# Substitutions in an antibody Fv against a Marinomonas RCK domain protein

The target is an RCK N-terminal domain-containing protein from Marinomonas: MNWLRKIGEQWFLKSKSLPKIIIVGIDTHCYQLAQTLIEHKDAEVVAFIDDEPWTNRTELLGAKVHYPSDMAALVTRKQVRLIIDFDTSEQVPESIQQELQSLPVEQIVLSHAMPQPLTCWRTQILEQLK

The starting Fv, with its heavy (H:) and light (L:) chains each numbered sequentially, is: VH: QVQLQESGPGLVKPSETLSLTCTVSGFDIGQGKWHWVRQAPGKGLEWLGVIKAIGLTRYNTPFTSRLTISVDTSKNQFSLKLSSVTAADTAVYYCARQEEGALAHWGQGTLVTVSS VL: EIVLTQSPDFQSVTPKEKVTITCRASQSVFNLLHWYQQKPDQSPKLLIKHASTLESGIPSRFSGSGSGTDFTLTINSLEAEDAATYYCQQSASSIWTFGQGTKLEIK

Predicted starting complex, target first:
Amino acid sequence: MNWLRKIGEQWFLKSKSLPKIIIVGIDTHCYQLAQTLIEHKDAEVVAFIDDEPWTNRTELLGAKVHYPSDMAALVTRKQVRLIIDFDTSEQVPESIQQELQSLPVEQIVLSHAMPQPLTCWRTQILEQLK
Amino acid sequence: QVQLQESGPGLVKPSETLSLTCTVSGFDIGQGKWHWVRQAPGKGLEWLGVIKAIGLTRYNTPFTSRLTISVDTSKNQFSLKLSSVTAADTAVYYCARQEEGALAHWGQGTLVTVSS
Amino acid sequence: EIVLTQSPDFQSVTPKEKVTITCRASQSVFNLLHWYQQKPDQSPKLLIKHASTLESGIPSRFSGSGSGTDFTLTINSLEAEDAATYYCQQSASSIWTFGQGTKLEIK
């Protein structure tokens, strides 16, 4: 009788939660995007990235602010699916970018060049998370 | 181009609250790190604190009990309140915008005198 | 708190000479050390960020060097308009600090 084994497998698969993401930056647009994604249950924000000592380990929307140098460890330990950055950001140094390229994580760079409603950014993120 | 302009009373009585506003133009206050710095007459620069529009602040240690920095995003302004002032708080007060750990843009400064 | 100590406090210099100002940090600030110029009755002006990166619009006679605890601002050929007070500032700590300043006068 294999039905107990199948129930266990479904229960294990159902314990998987929302895709985990990192957001680079703690500006107003980063906060608003994170809030939108959380409210719609699109993703779990596991970290925000900022390079300032005075913002480090501050809690925003249930996630902590981390240094760029922490990103590779976070990606590995938390199984992060997507890193979200912005084209106006220079927060992630090249050495950290090279470290991330060796990891199984996707990265998206959202544009500030044109007026971008939160809906447009959300749509791009949802496409990337499919 | 970013411009910062301090405004507020130039004279404050001892024991009262010093209150200043920095008006920011040419840049969205929601996308920056905003600082207050002061300079007593004939003295060096003293960092007071920093704010981000999402509400995160950090104050220099001697000021943690007396200093409040706040943001009004609808007016694109940030403000300083320093309570219980004495003559030692007489200074030129500057607001400034950070770029990569440096203060790249400064207001012109405003002198605040604490005197009876 | 990270204390920044500048040297000298004051220097009287002749135009066209090379001027060196030092800034020593009480603990490592890595390259997170910045230099400002302040002329009388003016706001400070950013000259150099991250120890050695010249800010846009600043004359090439200004340069910065150092890392860790020992930093130097150099003016290769002093001009009369360089008479000012110079400050270093660190951003490596949660609490930012300035050096006490170095005043340069011409003559």

Every structure and binding effect described here is predicted rather than measured.

1. The first candidate carries L:S93->V, which is predicted to hurt binding. In CDR-L3, serine and valine alike only graze target P53, but the neighbouring L:S94 loses its hydrogen bond to the P53 backbone. The branched valine may nudge the loop out of position. The starting design remains the template, the best design so far, on which the next candidate is built.

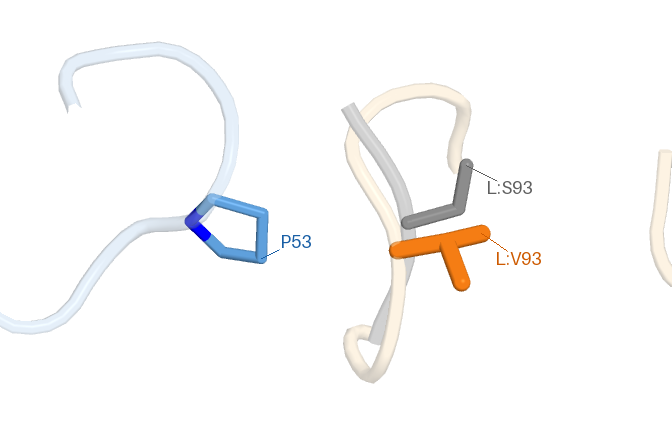
L:S93->V beside target P53, with the old side chain in gray, the new one in orange and the target in blue. Each close-up shows one of several predicted models, with close polar atoms joined by dashes; the text counts only contacts that most of the models share.

2. For H:G32->K, the prediction is binding far weaker than the template's. The CDR-H1 glycine makes only marginal contact with target D27, and with lysine the complex cannot be modelled reliably. A positive charge near aspartate looks attractive, but this spot may need glycine's small size or backbone freedom. The glycine stays.

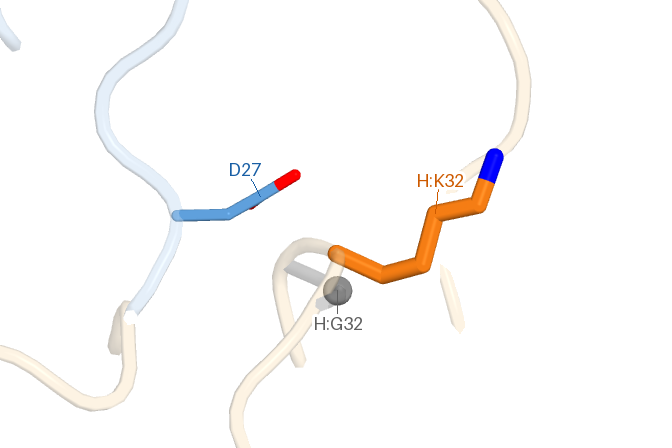
H:G32->K near target D27, overlaid on the template's pose.

3. Given H:R58->Y and L:S93->F, predicted binding drops sharply. In the template, the arginine rests against target W54 and the serine skims target P53. The candidate has no dependable pose, so although the new rings might crowd this patch, neither can be blamed individually. Both are discarded.

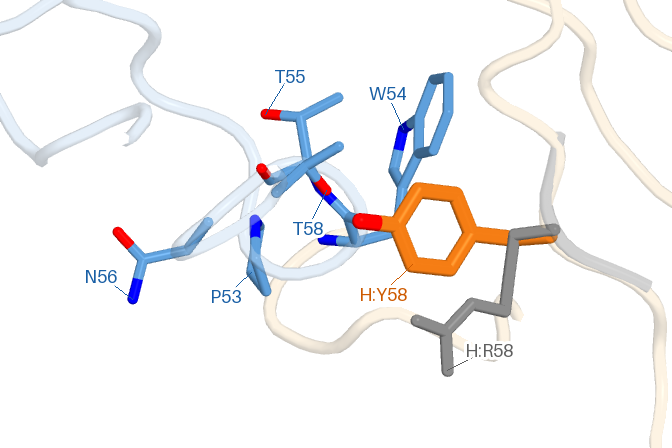
H:R58->Y on the template's pose, with target P53, W54, T55, N56 and T58.

4. With L:A92->F, computed binding goes down steeply. This CDR-L3 alanine sits at the edge of target P53, and the phenylalanine version cannot be placed on the target with confidence. A light contact need not mean spare room, and the ring is plausibly too large. The template is unchanged.

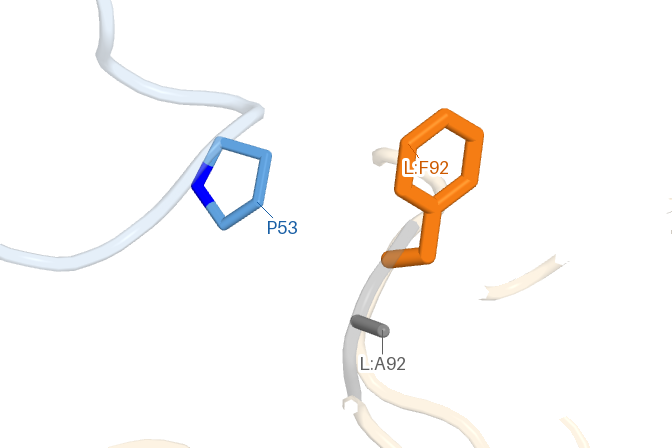
L:A92->F beside target P53.

5. Next is H:V50->G, and the predicted outcome is a large loss of affinity. The CDR-H2 valine packs against target W54, whereas glycine yields no trustworthy complex. Removing the side chain probably takes away hydrophobic support for the tryptophan ring and may also loosen the binder's backbone. The valine is kept.

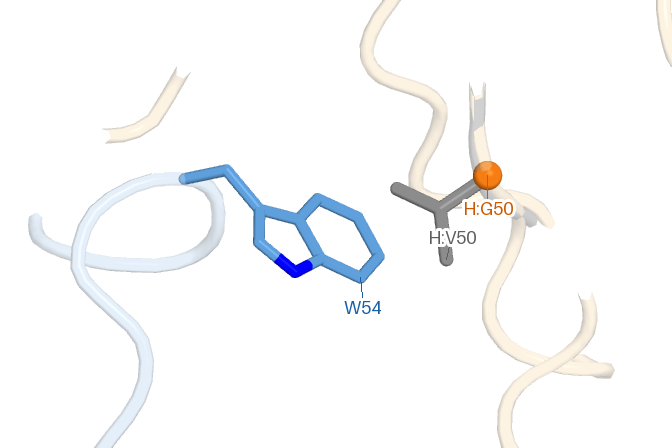
H:V50->G next to target W54, overlaid on the template's pose.

6. The modelled outcome for H:Q98->R with L:S94->E, compared with the template, is a large loss. The glutamine hydrogen-bonds to target E52, while the serine bonds to the backbone of target P53 and lies against W54. With both replaced, no reliable pose emerges. Longer, charged side chains may not fit these close polar contacts, though their effects cannot be separated. Neither is carried forward.

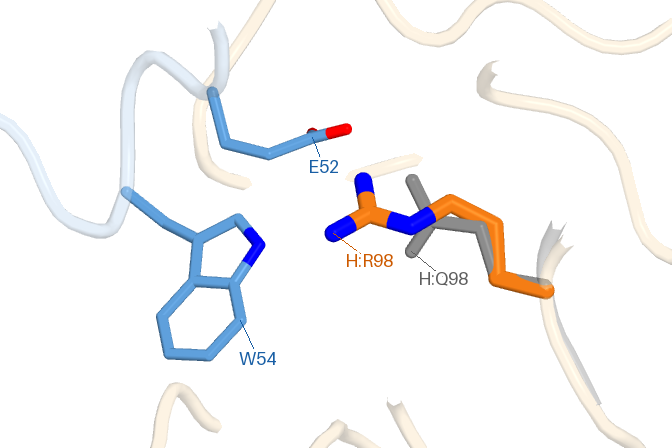
H:Q98->R on the template's pose, with target E52 and W54.

7. This candidate carries H:G101->R, which is predicted to help binding. The CDR-H3 glycine hardly reaches target E52. Arginine packs against it, forms a salt bridge with it and hydrogen-bonds to the backbone of target D51. H:K33 loses its salt bridge to D51 and L:S94 its bond to the target P53 backbone, but a long cationic side chain on this acidic stretch appears to outweigh those costs. The candidate becomes the template.

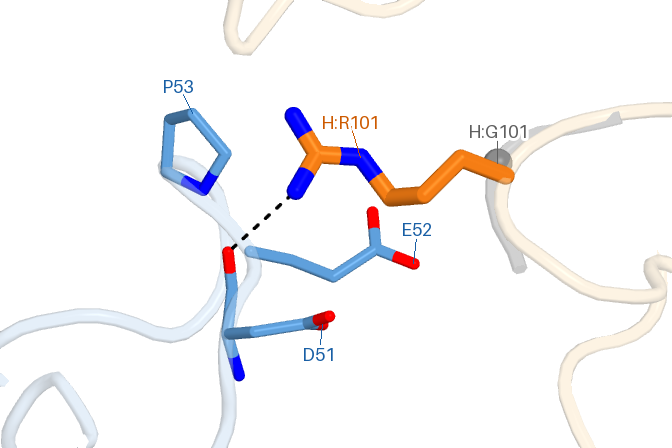
H:G101->R with target D51, E52 and P53.

8. For H:Q31->R, the prediction is improved binding relative to the template. Both side chains pack against target D27 from CDR-H1, so the contacts alone do not explain the gain. Longer-range attraction to an acidic surface is a possibility, although no new salt bridge appears. H:R31 joins H:R101 in the template.

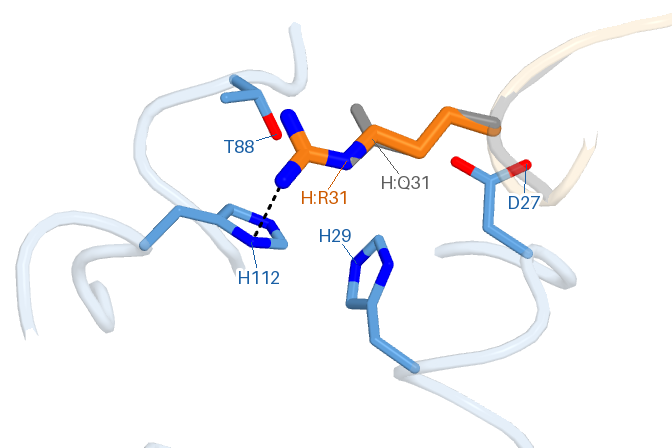
H:Q31->R among target D27, H29, T88 and H112.

9. Given H:R31->E and H:L56->H, expected binding falls a long way. The arginine lies against target D27 and the leucine against target W54, T55 and L60, while the candidate's placement is uncertain. Glutamate could repel D27, and histidine could be too polar for the leucine's largely hydrophobic surroundings. Either or both may be responsible, and the template stands.

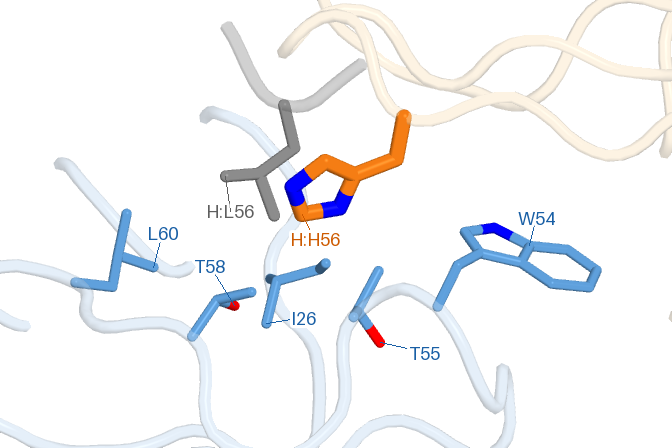
H:L56->H with target I26, W54, T55, T58 and L60.

10. With H:L56->D and H:T57->I, computed binding goes far down. The leucine's packing on target W54, T55 and L60 is again at stake, whereas the threonine only brushes W54. No convincing pose results. Burying a charge at H:56 is a plausible cause and agrees with candidate 9, but neither candidate changes the leucine alone. Both substitutions are dropped.

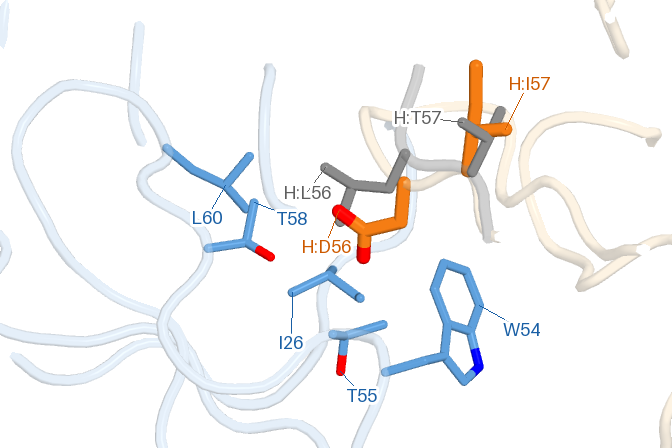
H:L56->D and H:T57->I on the template's pose, with target I26, W54, T55, T58 and L60.

11. Next is H:R101->F, and the predicted outcome is a large loss of affinity. Phenylalanine packs against target D51 and E52 but cannot make arginine's hydrogen bond to the D51 backbone. H:K33 regains its salt bridge to D51 while losing contact with target W54. Filling the space seems insufficient on an acidic patch, where charge and hydrogen-bond donors are likely to count. The arginine stays.

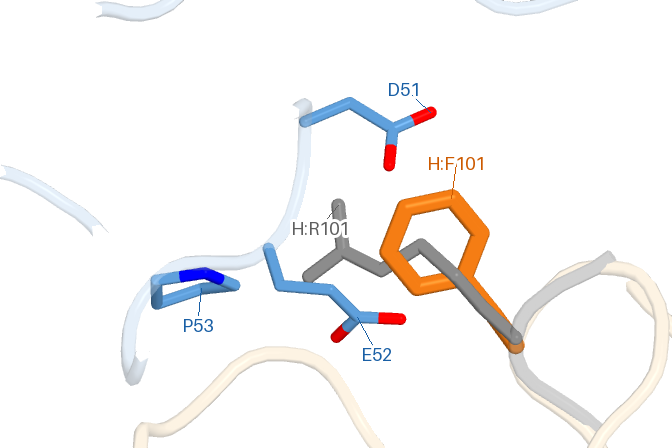
H:R101->F with target D51, E52 and P53.

12. The modelled outcome for H:R31->L, set against the template, is a loss. Leucine keeps the packing on target D27 and adds target H29 and H112, and H:K52 now also packs against D27. Broader contact therefore does not guarantee a better design, and here it may fail to make up for the missing positive charge. The template keeps H:R31.

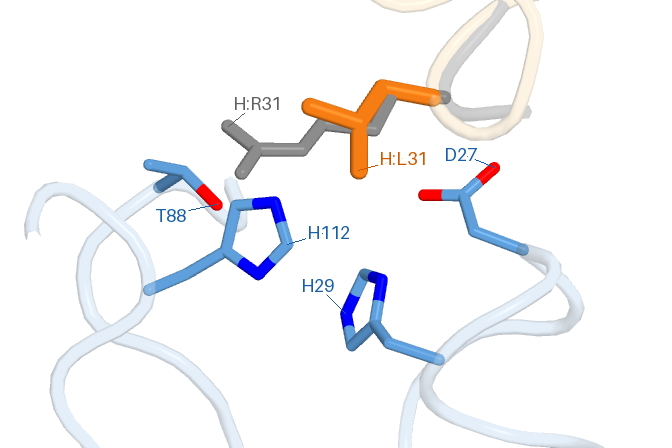
H:R31->L among target D27, H29, T88 and H112.

13. This candidate combines H:R31->Q with L:S94->T, which together are predicted to hurt binding. Glutamine touches target H29 as well as D27. Threonine packs on target P53 and W54 but lacks the serine's hydrogen bond, which in this template goes to the W54 backbone. Undoing the substitution from candidate 8 could account for the loss, so threonine's own effect is unclear. Neither is kept.

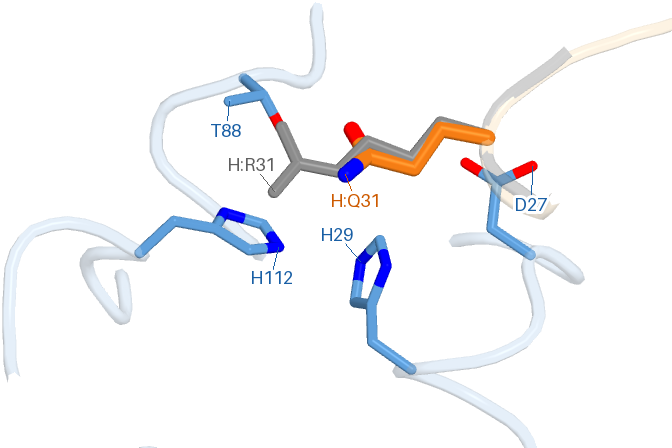
H:R31->Q among target D27, H29, T88 and H112.

14. For H:K52->L with H:R58->N, the prediction is stronger binding than the template's. Leucine gives up lysine's salt bridge to target D27 but still packs on target I26 and W54, and asparagine keeps arginine's contact with W54. Elsewhere, H:E100 gains packing on target E90, while H:K33 loses it on W54 and H:L56 on target T55. Leucine may suit its hydrophobic neighbours better than lysine does, but the gain belongs to the pair. Both enter the template.

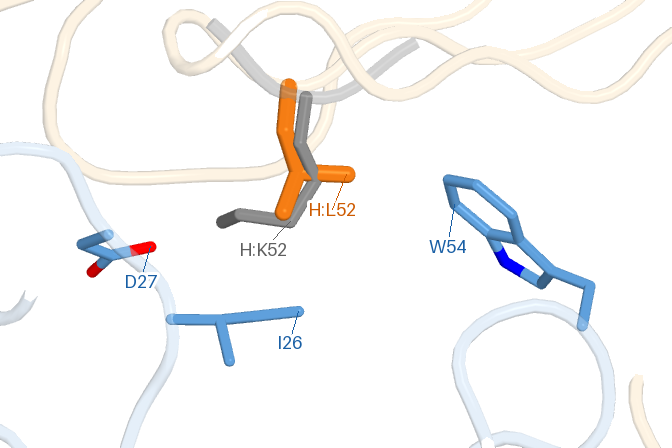
H:K52->L with target I26, D27 and W54.

15. Given H:R31->L on this new template, predicted binding stays about level. Arginine now rests on target H112, whereas leucine lies against target D27 and H29. H:K33 stops packing on target E52, as does H:E100 on target E90. The same substitution is a loss in candidate 12, so arginine's advantage may depend on context, perhaps on lying against D27. The template is retained.

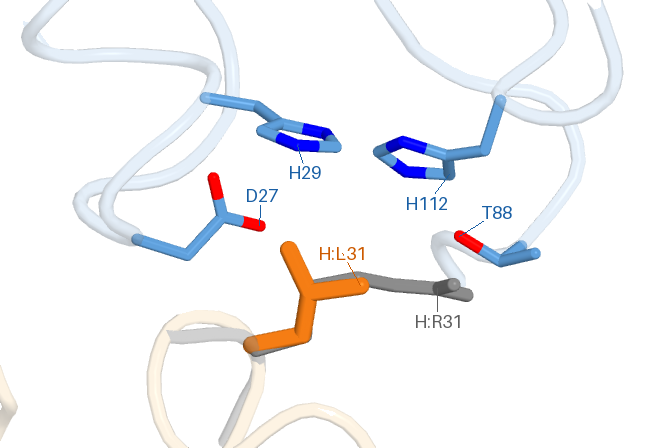
H:R31->L with target D27, H29, T88 and H112.

The best design overall is candidate 14, which carries H:Q31->R, H:K52->L, H:R58->N and H:G101->R and is predicted to bind far better than the starting Fv, with a confidently modelled interface.

Its sequence is: VH: QVQLQESGPGLVKPSETLSLTCTVSGFDIGRGKWHWVRQAPGKGLEWLGVILAIGLTNYNTPFTSRLTISVDTSKNQFSLKLSSVTAADTAVYYCARQEERALAHWGQGTLVTVSS VL: EIVLTQSPDFQSVTPKEKVTITCRASQSVFNLLHWYQQKPDQSPKLLIKHASTLESGIPSRFSGSGSGTDFTLTINSLEAEDAATYYCQQSASSIWTFGQGTKLEIK

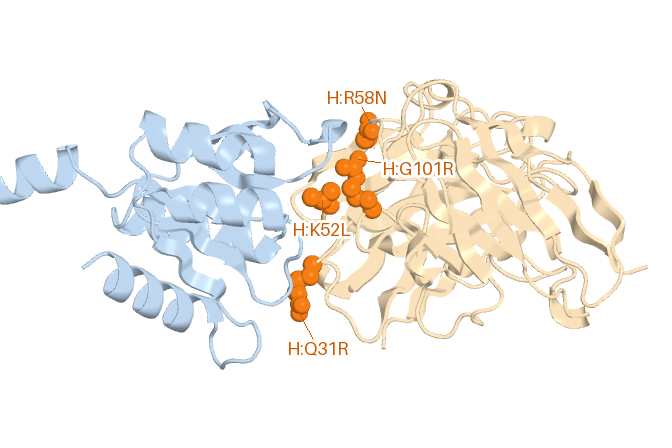
The whole final complex, with the target in pale blue, the binder in pale orange and the side chains that differ from the start as orange spheres.

The predictions favor a binder that meets the target's acidic stretch, D50 to E52, with positive charge and hydrogen-bond donors. H:K33 forms salt bridges with D50 and E52, H:Q98 hydrogen-bonds to E52, and H:R101 bonds to the D51 backbone while lying along E52. Arginine at H:101 does better than glycine and far better than phenylalanine.

Around target W54, I26, Y31 and L60, they favor aliphatic packing from H:V50, H:L52, H:I54 and H:L56, with the small polar H:N58 and L:S94 also touching the tryptophan. H:L52 and H:N58 are supported only as a pair. In CDR-H1, the H:G30 backbone hydrogen-bonds to target T28, and arginine is preferred to glutamine at H:31, although leucine does about as well as arginine in the final design.

The predictions argue against removing the H:V50 side chain, putting lysine at H:G32, or enlarging L:A92 and L:S93 beside target P53. Polar or charged replacements for H:L56 also look unfavorable, as does H:Q98->R, though that evidence comes only from paired substitutions. Even on this acidic target, added positive charge appears to pay only where the side chain has room to fit.